A histidine on one of the target's helices offered a hydrogen-bonding group amid the aliphatic and aromatic side chains of the binding site. The target was an IMS import disulfide relay-system CHCH-CHCH-like Cx9C domain-containing protein from Hanseniaspora, possibly a single domain of it, and the binder was a 112-residue nanobody. All structures and binding effects described here were computational estimates, and experiments would be needed to confirm them.

Target sequence: MSQQYSNDQDNFLNDLISNEILKNCSKENMALQQCVSINQLYKTGNNGKCVDEHIKYNDCVKNIKSIQGIMNNCKNLLQNYQSCIMTKQQEYFNETDEKEKKQKQLDASKVCFKELNELRECSIKQLK

Starting nanobody: EVQLVESGGGLVQAGGSLRLSCVASGIDLFYSRIAWYRQPPGNERDWVATIKGTKASYADSVKGRFTVSRDNAKNTLYLQMNSLEPEDTATYYCWDERFLIWGQGTLVTVSS

In silico complex, binder last:
Amino acid sequence: MSQQYSNDQDNFLNDLISNEILKNCSKENMALQQCVSINQLYKTGNNGKCVDEHIKYNDCVKNIKSIQGIMNNCKNLLQNYQSCIMTKQQEYFNETDEKEKKQKQLDASKVCFKELNELRECSIKQLK
Amino acid sequence: EVQLVESGGGLVQAGGSLRLSCVASGIDLFYSRIAWYRQPPGNERDWVATIKGTKASYADSVKGRFTVSRDNAKNTLYLQMNSLEPEDTATYYCWDERFLIWGQGTLVTVSS
Repeated sequence: MSQQYSNDQDNFLNDLISNEILKNCSKENMALQQCVSINQLYKTGNNGKCVDEHIKYNDCVKNIKSIQGIMNNCKNLLQNYQSCIMTKQQEYFNETDEKEKKQKQLDASKVCFKELNELRECSIKQLK
Repeated sequence: EVQLVESGGGLVQAGGSLRLSCVASGIDLFYSRIAWYRQPPGNERDWVATIKGTKASYADSVKGRFTVSRDNAKNTLYLQMNSLEPEDTATYYCWDERFLIWGQGTLVTVSS
């Protein structure tokens, strides 16, 4: 199967975290989403509404054992990945030639592949 | 609790540059999807840029002039704004797409 490649691996932790939140905090997430929509916070900014919904959602997410496991047991692998990404972002930030900037952005999605895979393997173990 | 705080706004002449910061507390920005928005006076908030993983995306109106980056050790997102124009005058906000919360905003005024 020909694949749409490169960005899927950058999204791994975001997708994993989103899935764990849906599994463990779907009611809190839904309540927050509904409150934010009804009160139009996307448009008005924070207007003092939905404070309780934010608190309940944040408390629920903080207590998800799989996410805690990743932060506690995969710490060094997370640091390795974050360091690799930060280095590549700094190279991109410092580039002033638009053609070179586009090329560096494409190359960055490949360079931290090893670090991401190691973090992925550790993170998957925390789901069990 | 989740909190985002923007800073770095101010008055700058057209053609100038500013760098904005968005500092997060209560969450790790690595696990979040954070975007920059701006709200010109009397208008609605417009999307400016998003960073996710190693990839940045930009609104057409700012491409080539603005650059997002982050420093995970400081839990901070940056917006570098170059070649500023008067239409860039706005309050700039960071927005957390996962926790659905805005920062308080930082005002940028670009004079002719």

Residues were numbered sequentially along each chain, without an antibody numbering scheme. In the starting model, that histidine, His54, hydrogen-bonded to the backbone of the binder's CDR3 at Phe99 and Leu100. CDR1 lay against the target's Leu13, Ile17, Met71 and Leu78, and CDR2 reached its Asp10 and Ile85. Each design was made from, and compared with, the best one so far, termed the template.

## Design 1: F99H

F99H scored below the template. The binder's Phe99 had rested against the target's Tyr57 and Val61, and the histidine variant could not be placed with confidence. A smaller, more polar ring probably suited these hydrophobic neighbours less well.

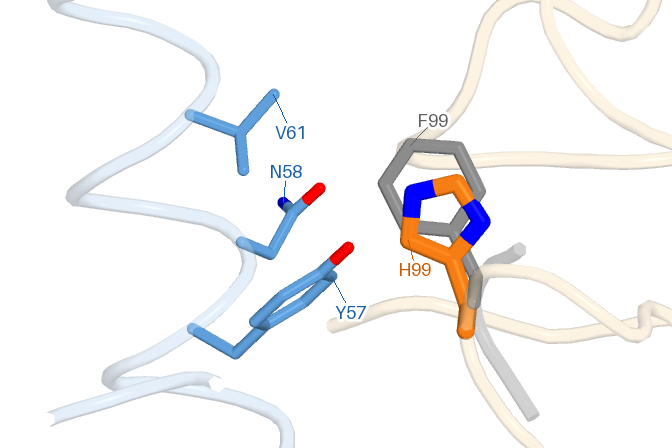
F99H near the target's Tyr57, Asn58 and Val61, with the old side chain in gray, the new one in orange and target residues in blue. Each close-up shows one of several predicted models, with close polar atoms joined by dashes; the text follows the consensus of the predictions, so the two can differ.

## Design 2: F99V+L100V

With F99V+L100V, predicted affinity fell sharply, and no reliable complex emerged. In the template, Phe99 covered the target's Tyr57 and Val61, while Leu100 met its Leu32, Gln33 and Val36. Two short valines may have left both surfaces underfilled, although their separate effects were not resolved.

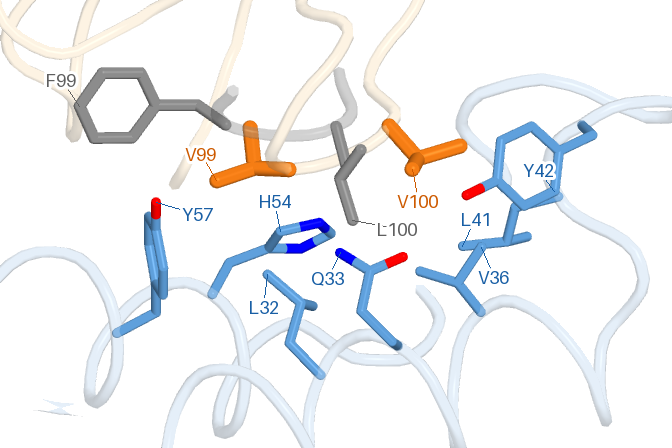
F99V+L100V with the target's Leu32, Gln33, Val36, His54 and Tyr57.

## Design 3: L100I

L100I was predicted to be harmful, and its binding mode was uncertain. Isoleucine matches leucine in size and hydrophobicity but branches nearer the backbone. The result suggested that shape mattered where the binder met the target's Leu32, Gln33 and Val36.

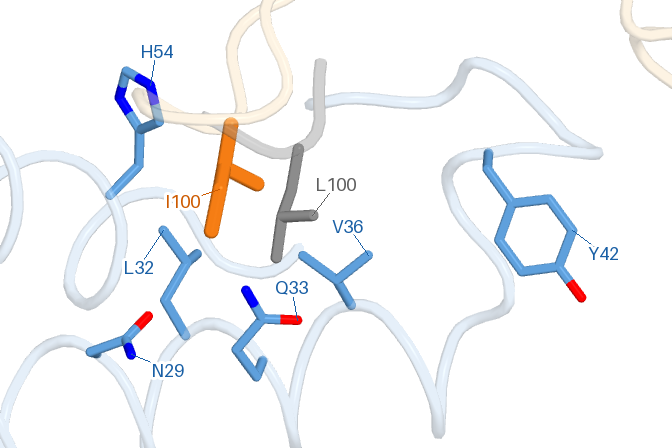
L100I beside the target's Leu32, Gln33, Val36 and His54.

## Design 4: G53R

Predicted affinity was much lower for G53R. Gly53, in CDR2, had made no persistent contact with the target, and the arginine variant lacked a dependable model. A long, charged side chain may have been hard to accommodate near the target's Leu13 and Tyr81.

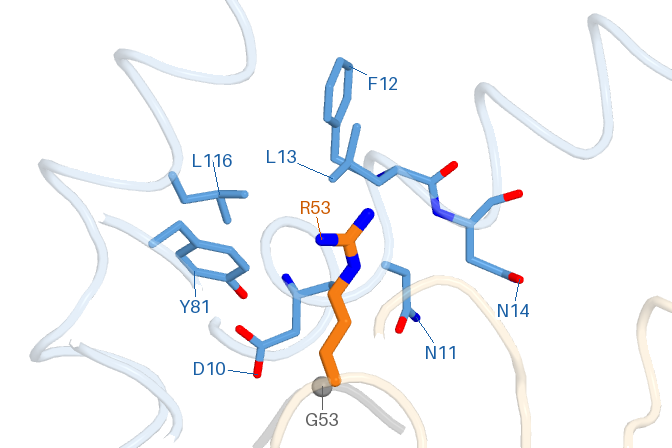
G53R overlaid on the template's pose, near the target's Asp10, Leu13 and Tyr81.

## Design 5: F99Y

F99Y scored far below the template, with no convincing bound arrangement. Tyrosine retains the ring that lay against the target's Tyr57 and Val61 and adds only a hydroxyl. Together with the histidine result, this suggested that the site tolerated polar atoms poorly, though crowding may also have contributed.

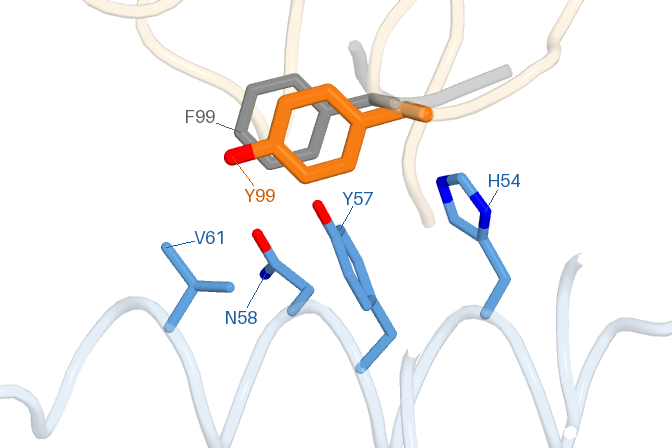
F99Y among the target's His54, Tyr57, Asn58 and Val61.

## Design 6: Y58V

Y58V was predicted to be harmless, scoring about level with the template. Neither tyrosine nor valine at this CDR2 position touched the target consistently, which probably explained the tolerance. The binder's Tyr31 gained contact with the target's Leu13, but the mutation was not carried forward.

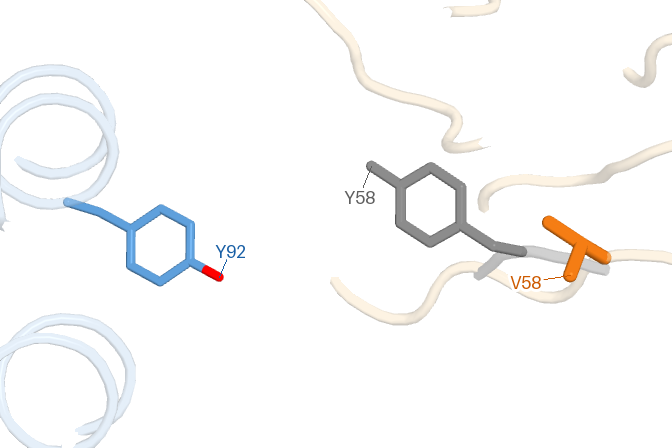
Y58V shown with the target's Tyr92.

## Design 7: L100N

For L100N, predicted affinity decreased greatly, and the complex could not be modelled reliably. Asparagine resembles leucine in outline but ends in a polar amide. That group was probably a poor replacement for the hydrocarbon that had nestled against the target's Leu32, Gln33 and Val36.

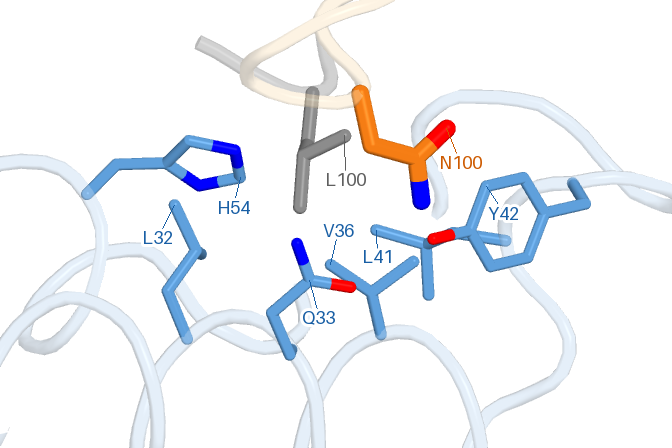
L100N superposed on the template's pose, with the target's Leu32, Gln33 and Val36.

## Design 8: T54R

T54R was predicted to be very harmful. The binder's Thr54 had hydrogen-bonded to the target's Asp10 and leaned on its Ile85, roles suited to a compact residue with both a hydroxyl and a methyl. Arginine gave no trustworthy pose, perhaps because it was too long to do either job despite the attraction of an acidic partner.

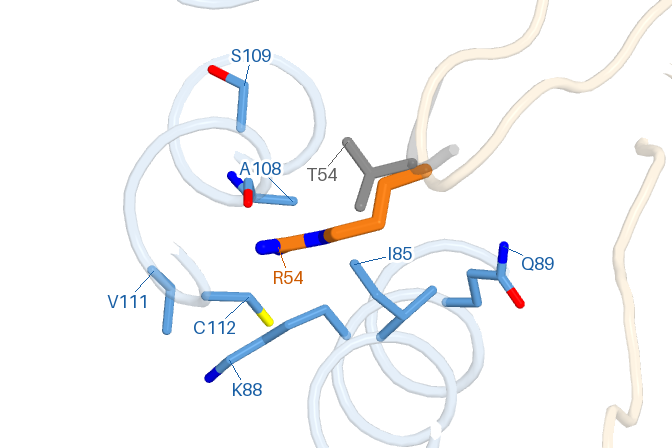
T54R placed on the template's pose, near the target's Ile85, Lys88 and Gln89.

## Design 9: F30Y+F99Y

The pair F30Y+F99Y scored far below the template and left the binding mode unresolved. Phe30 had contacted the target's Leu13 and Leu78, and Phe99 its Tyr57 and Val61, so both mutations brought a hydroxyl to a hydrophobic surface. Because F99Y alone had already caused a large predicted loss, little could be concluded about F30Y.

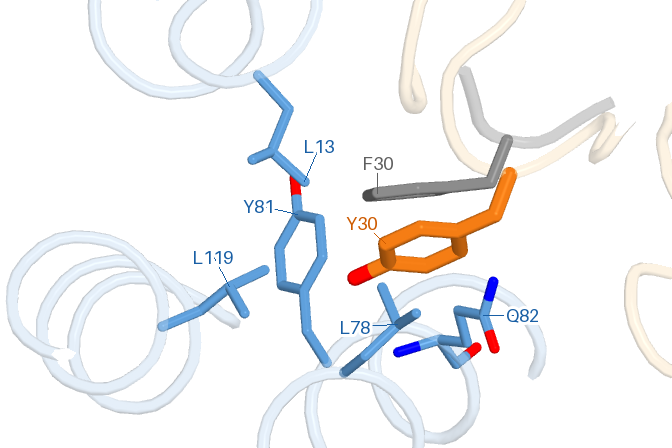
F30Y overlaid on the template's pose, with the target's Leu13, Leu78, Tyr81 and Gln82.

## Design 10: K52Q

Predicted affinity fell steeply with K52Q, for which no well-defined complex was obtained. The binder's Lys52 had only grazed the target's Asn11 and Asn14, so its contacts did not explain the loss. Its positive charge may have been useful near the target's acidic Asp8 and Asp10.

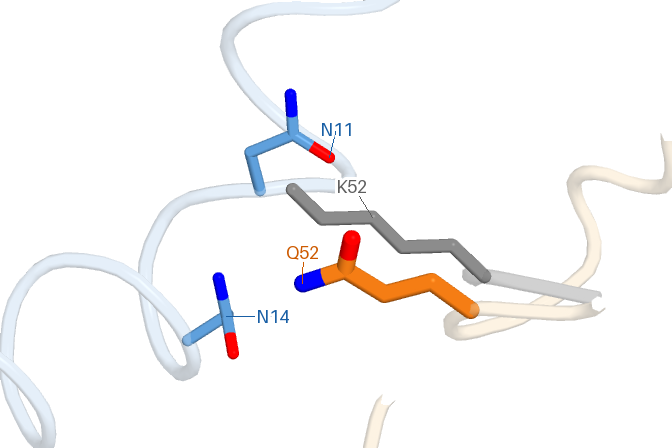
K52Q set on the template's pose, beside the target's Asn11 and Asn14.

## Design 11: F99P

F99P gave a far lower predicted affinity and an uncertain pose. Proline removed the ring that had covered the target's Tyr57 and Val61. It also restricts the backbone and has no amide hydrogen, which may have disturbed the main-chain hydrogen bond to the target's His54.

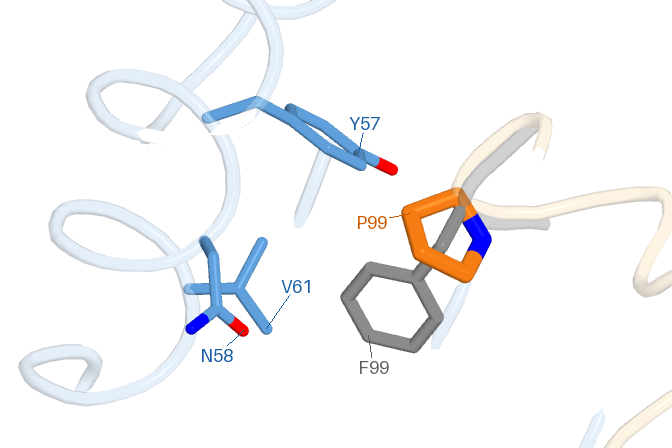
F99P superposed on the template's pose, near the target's Tyr57, Asn58 and Val61.

## Design 12: G53K+L100G

Combining G53K+L100G was predicted to be strongly harmful, and the binder was not confidently positioned. Lysine added length and charge where Gly53 had no stable contact, while glycine removed the side chain that met the target's Leu32, Gln33 and Val36. Either could have been responsible, given the earlier results at both positions.

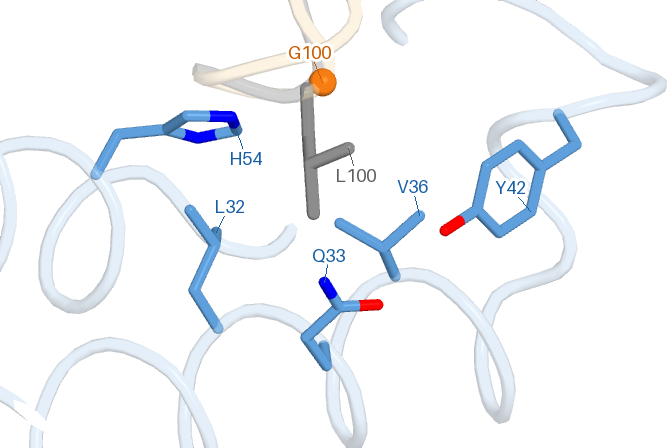
L100G placed on the template's pose, with the target's Leu32, Gln33, Val36 and His54.

## Design 13: Y31F+G53I

With Y31F+G53I, predicted affinity rose, and this design became the template. Tyr31 had touched the target's Ile17 and Met71, whereas Phe31 lay against Ile67 and Met71. Ile53 reached the target's Leu13, giving the former glycine position a hydrophobic contact. The binder also gained a salt bridge from Asp28 to the target's Lys75 and a hydrogen bond from the Thr54 backbone to the target's Asp10. Both mutations plausibly improved the match to nonpolar surfaces, but neither was tested alone.

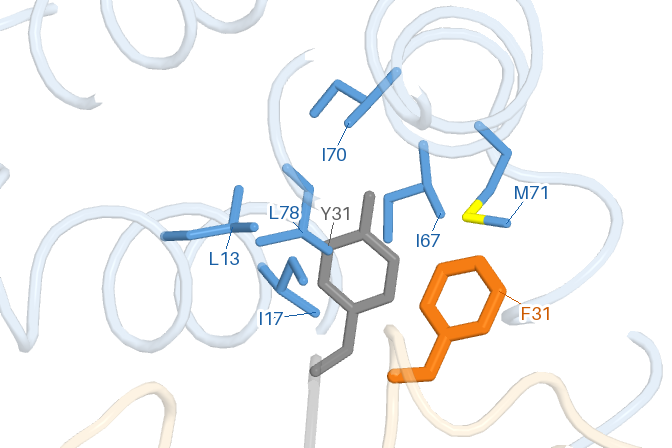
Y31F among the target's Leu13, Ile17, Ile67 and Met71.

## Design 14: L100V

L100V scored below the new template. Valine kept the contact with the target's Val36 and the backbone hydrogen bond to its His54, but no longer reached Leu32 or Gln33. The binder shifted, losing the Asp28 salt bridge to the target's Lys75, and its Thr54 traded the existing hydrogen bonds with the target's Asp10 for one to that residue's backbone. Leucine's extra reach therefore seemed to help seat the whole nanobody.

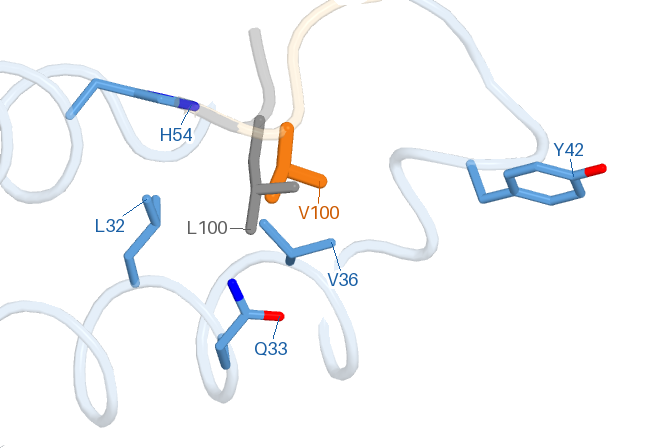
L100V with the target's Leu32, Gln33, Val36 and His54.

## Design 15: F30M

Predicted affinity was higher for F30M, which was adopted as the template. Phe30 had by then been resting on the target's Leu13, Met71 and Leu78. Met30 kept Leu78, reached Lys75 and Gln79, and hydrogen-bonded through its backbone to Gln82, while the binder's Lys52 gained a hydrogen bond to the target's Asn11. A flexible hydrophobic chain may have followed this helix better than a rigid ring.

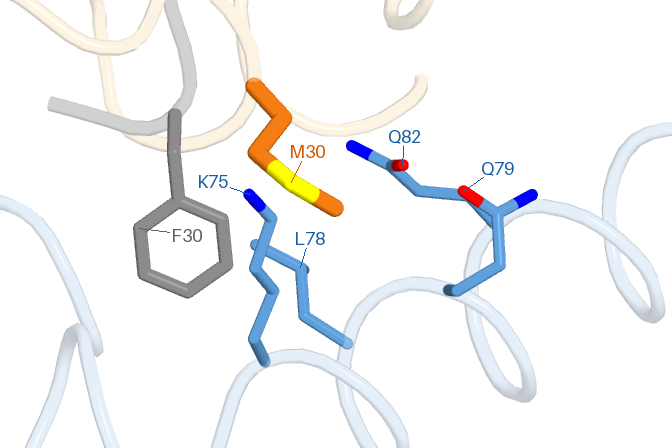
F30M with the earlier binder laid onto the new pose, beside the target's Lys75, Leu78, Gln79 and Gln82.

## Design 16: I53F+I101R

I53F+I101R caused a large decrease in predicted affinity and yielded no dependable structure. In the template, Ile53 sat against the target's Leu13, Tyr81 and Gln82, with backbone hydrogen bonds to Asp10 and Gln82, whereas Ile101 only brushed the target's Asn46 and His54. Phenylalanine may have crowded the CDR2 site, but an effect of the new charge in CDR3 could not be excluded.

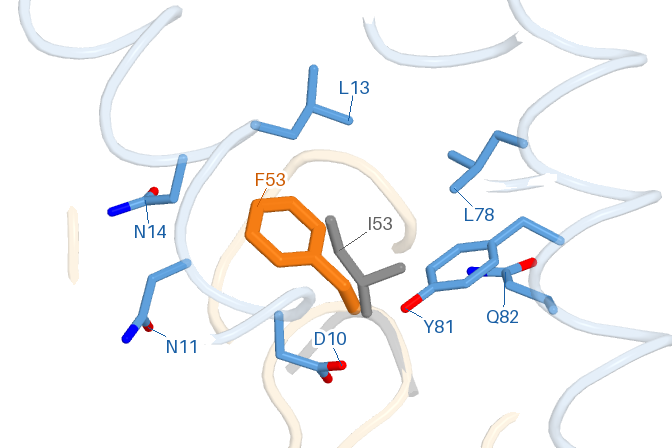
I53F overlaid on the template's pose, among the target's Asp10, Leu13, Tyr81 and Gln82.

## Design 17: F31I

Predicted affinity increased with F31I, and the mutation was retained. Phe31 had spread across the target's Leu13, Ile70, Met71, Lys75 and Leu78; Ile31 instead settled on Ile17, Ile67 and Met71. The binder's Met30 regained the target's Leu13 while giving up Gln79 and the hydrogen bond to Gln82. Elsewhere, the binder's Val2 and Asp28 gained contacts with the target's Asn58 and Met71, respectively, and its Glu44 lost a salt bridge to the target's Lys43. The smaller side chain may have let the two CDR1 residues share the hydrophobic surface more effectively.

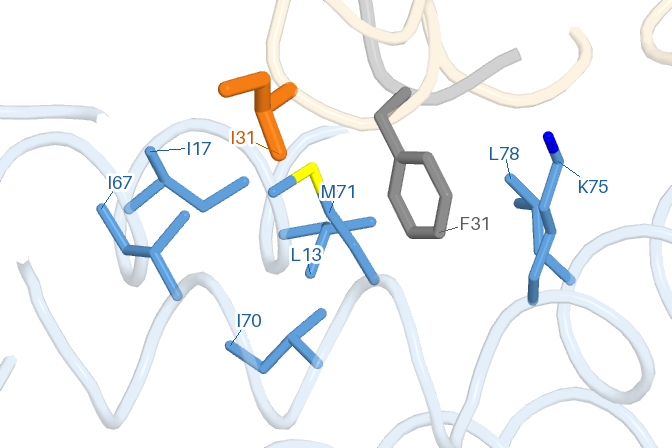
F31I with the target's Leu13, Ile17, Ile67 and Met71.

## What the predictions favored

Design 17 was the best overall. It carried F30M+Y31I+G53I relative to the starting nanobody, scored far above it, and had a confidently predicted interface.

Final nanobody: EVQLVESGGGLVQAGGSLRLSCVASGIDLMISRIAWYRQPPGNERDWVATIKITKASYADSVKGRFTVSRDNAKNTLYLQMNSLEPEDTATYYCWDERFLIWGQGTLVTVSS

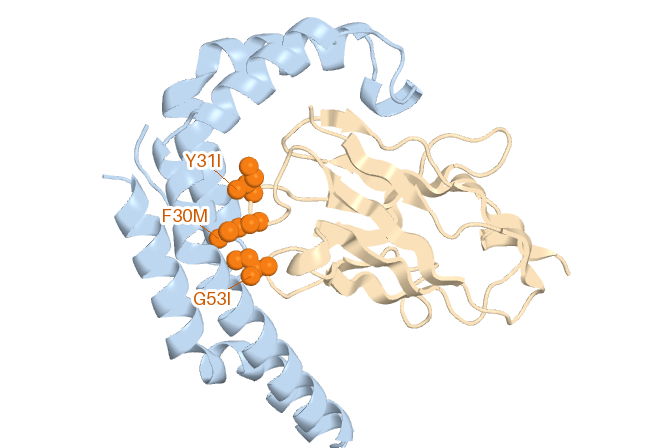
The final complex, with the target in pale blue, the binder in pale orange and side chains differing from the start as orange spheres.

In CDR3, the predictions favored Phe99 against the target's Tyr57 and Val61, and Leu100 against its Leu32, Gln33 and Val36, with both backbones hydrogen-bonded to its His54. The binder's Arg98 bonded to the target's Asn14 and Ser18, and its Trp95 and Trp102 rested on the target's Tyr42, although these three were never varied.

In CDR1, aliphatic side chains were preferred to the aromatic ones tried. Met30 covered the target's Leu13, Ile70, Cys74, Lys75 and Leu78, Ile31 met its Ile17, Ile67 and Met71, and Asp28 paired with its Lys75. In CDR2, the preferred arrangement placed Lys52 in a salt bridge with the target's Asp8, Ile53 against its Asp10, Phe12 and Tyr81, and the compact Thr54 in hydrogen-bonding contact with its Asp10. The support for Ile53 came only from paired mutations, and binder position 58 accepted valine or tyrosine about equally.

The predictions argued against polar rings or proline at binder position 99, shorter, beta-branched or polar residues at 100, arginine at 53 or 54, and replacement of Lys52 by glutamine. Overall, they favored closely fitted hydrophobic side chains on the target's helices, supported by hydrogen bonds and a positive charge at its acidic N-terminal loop.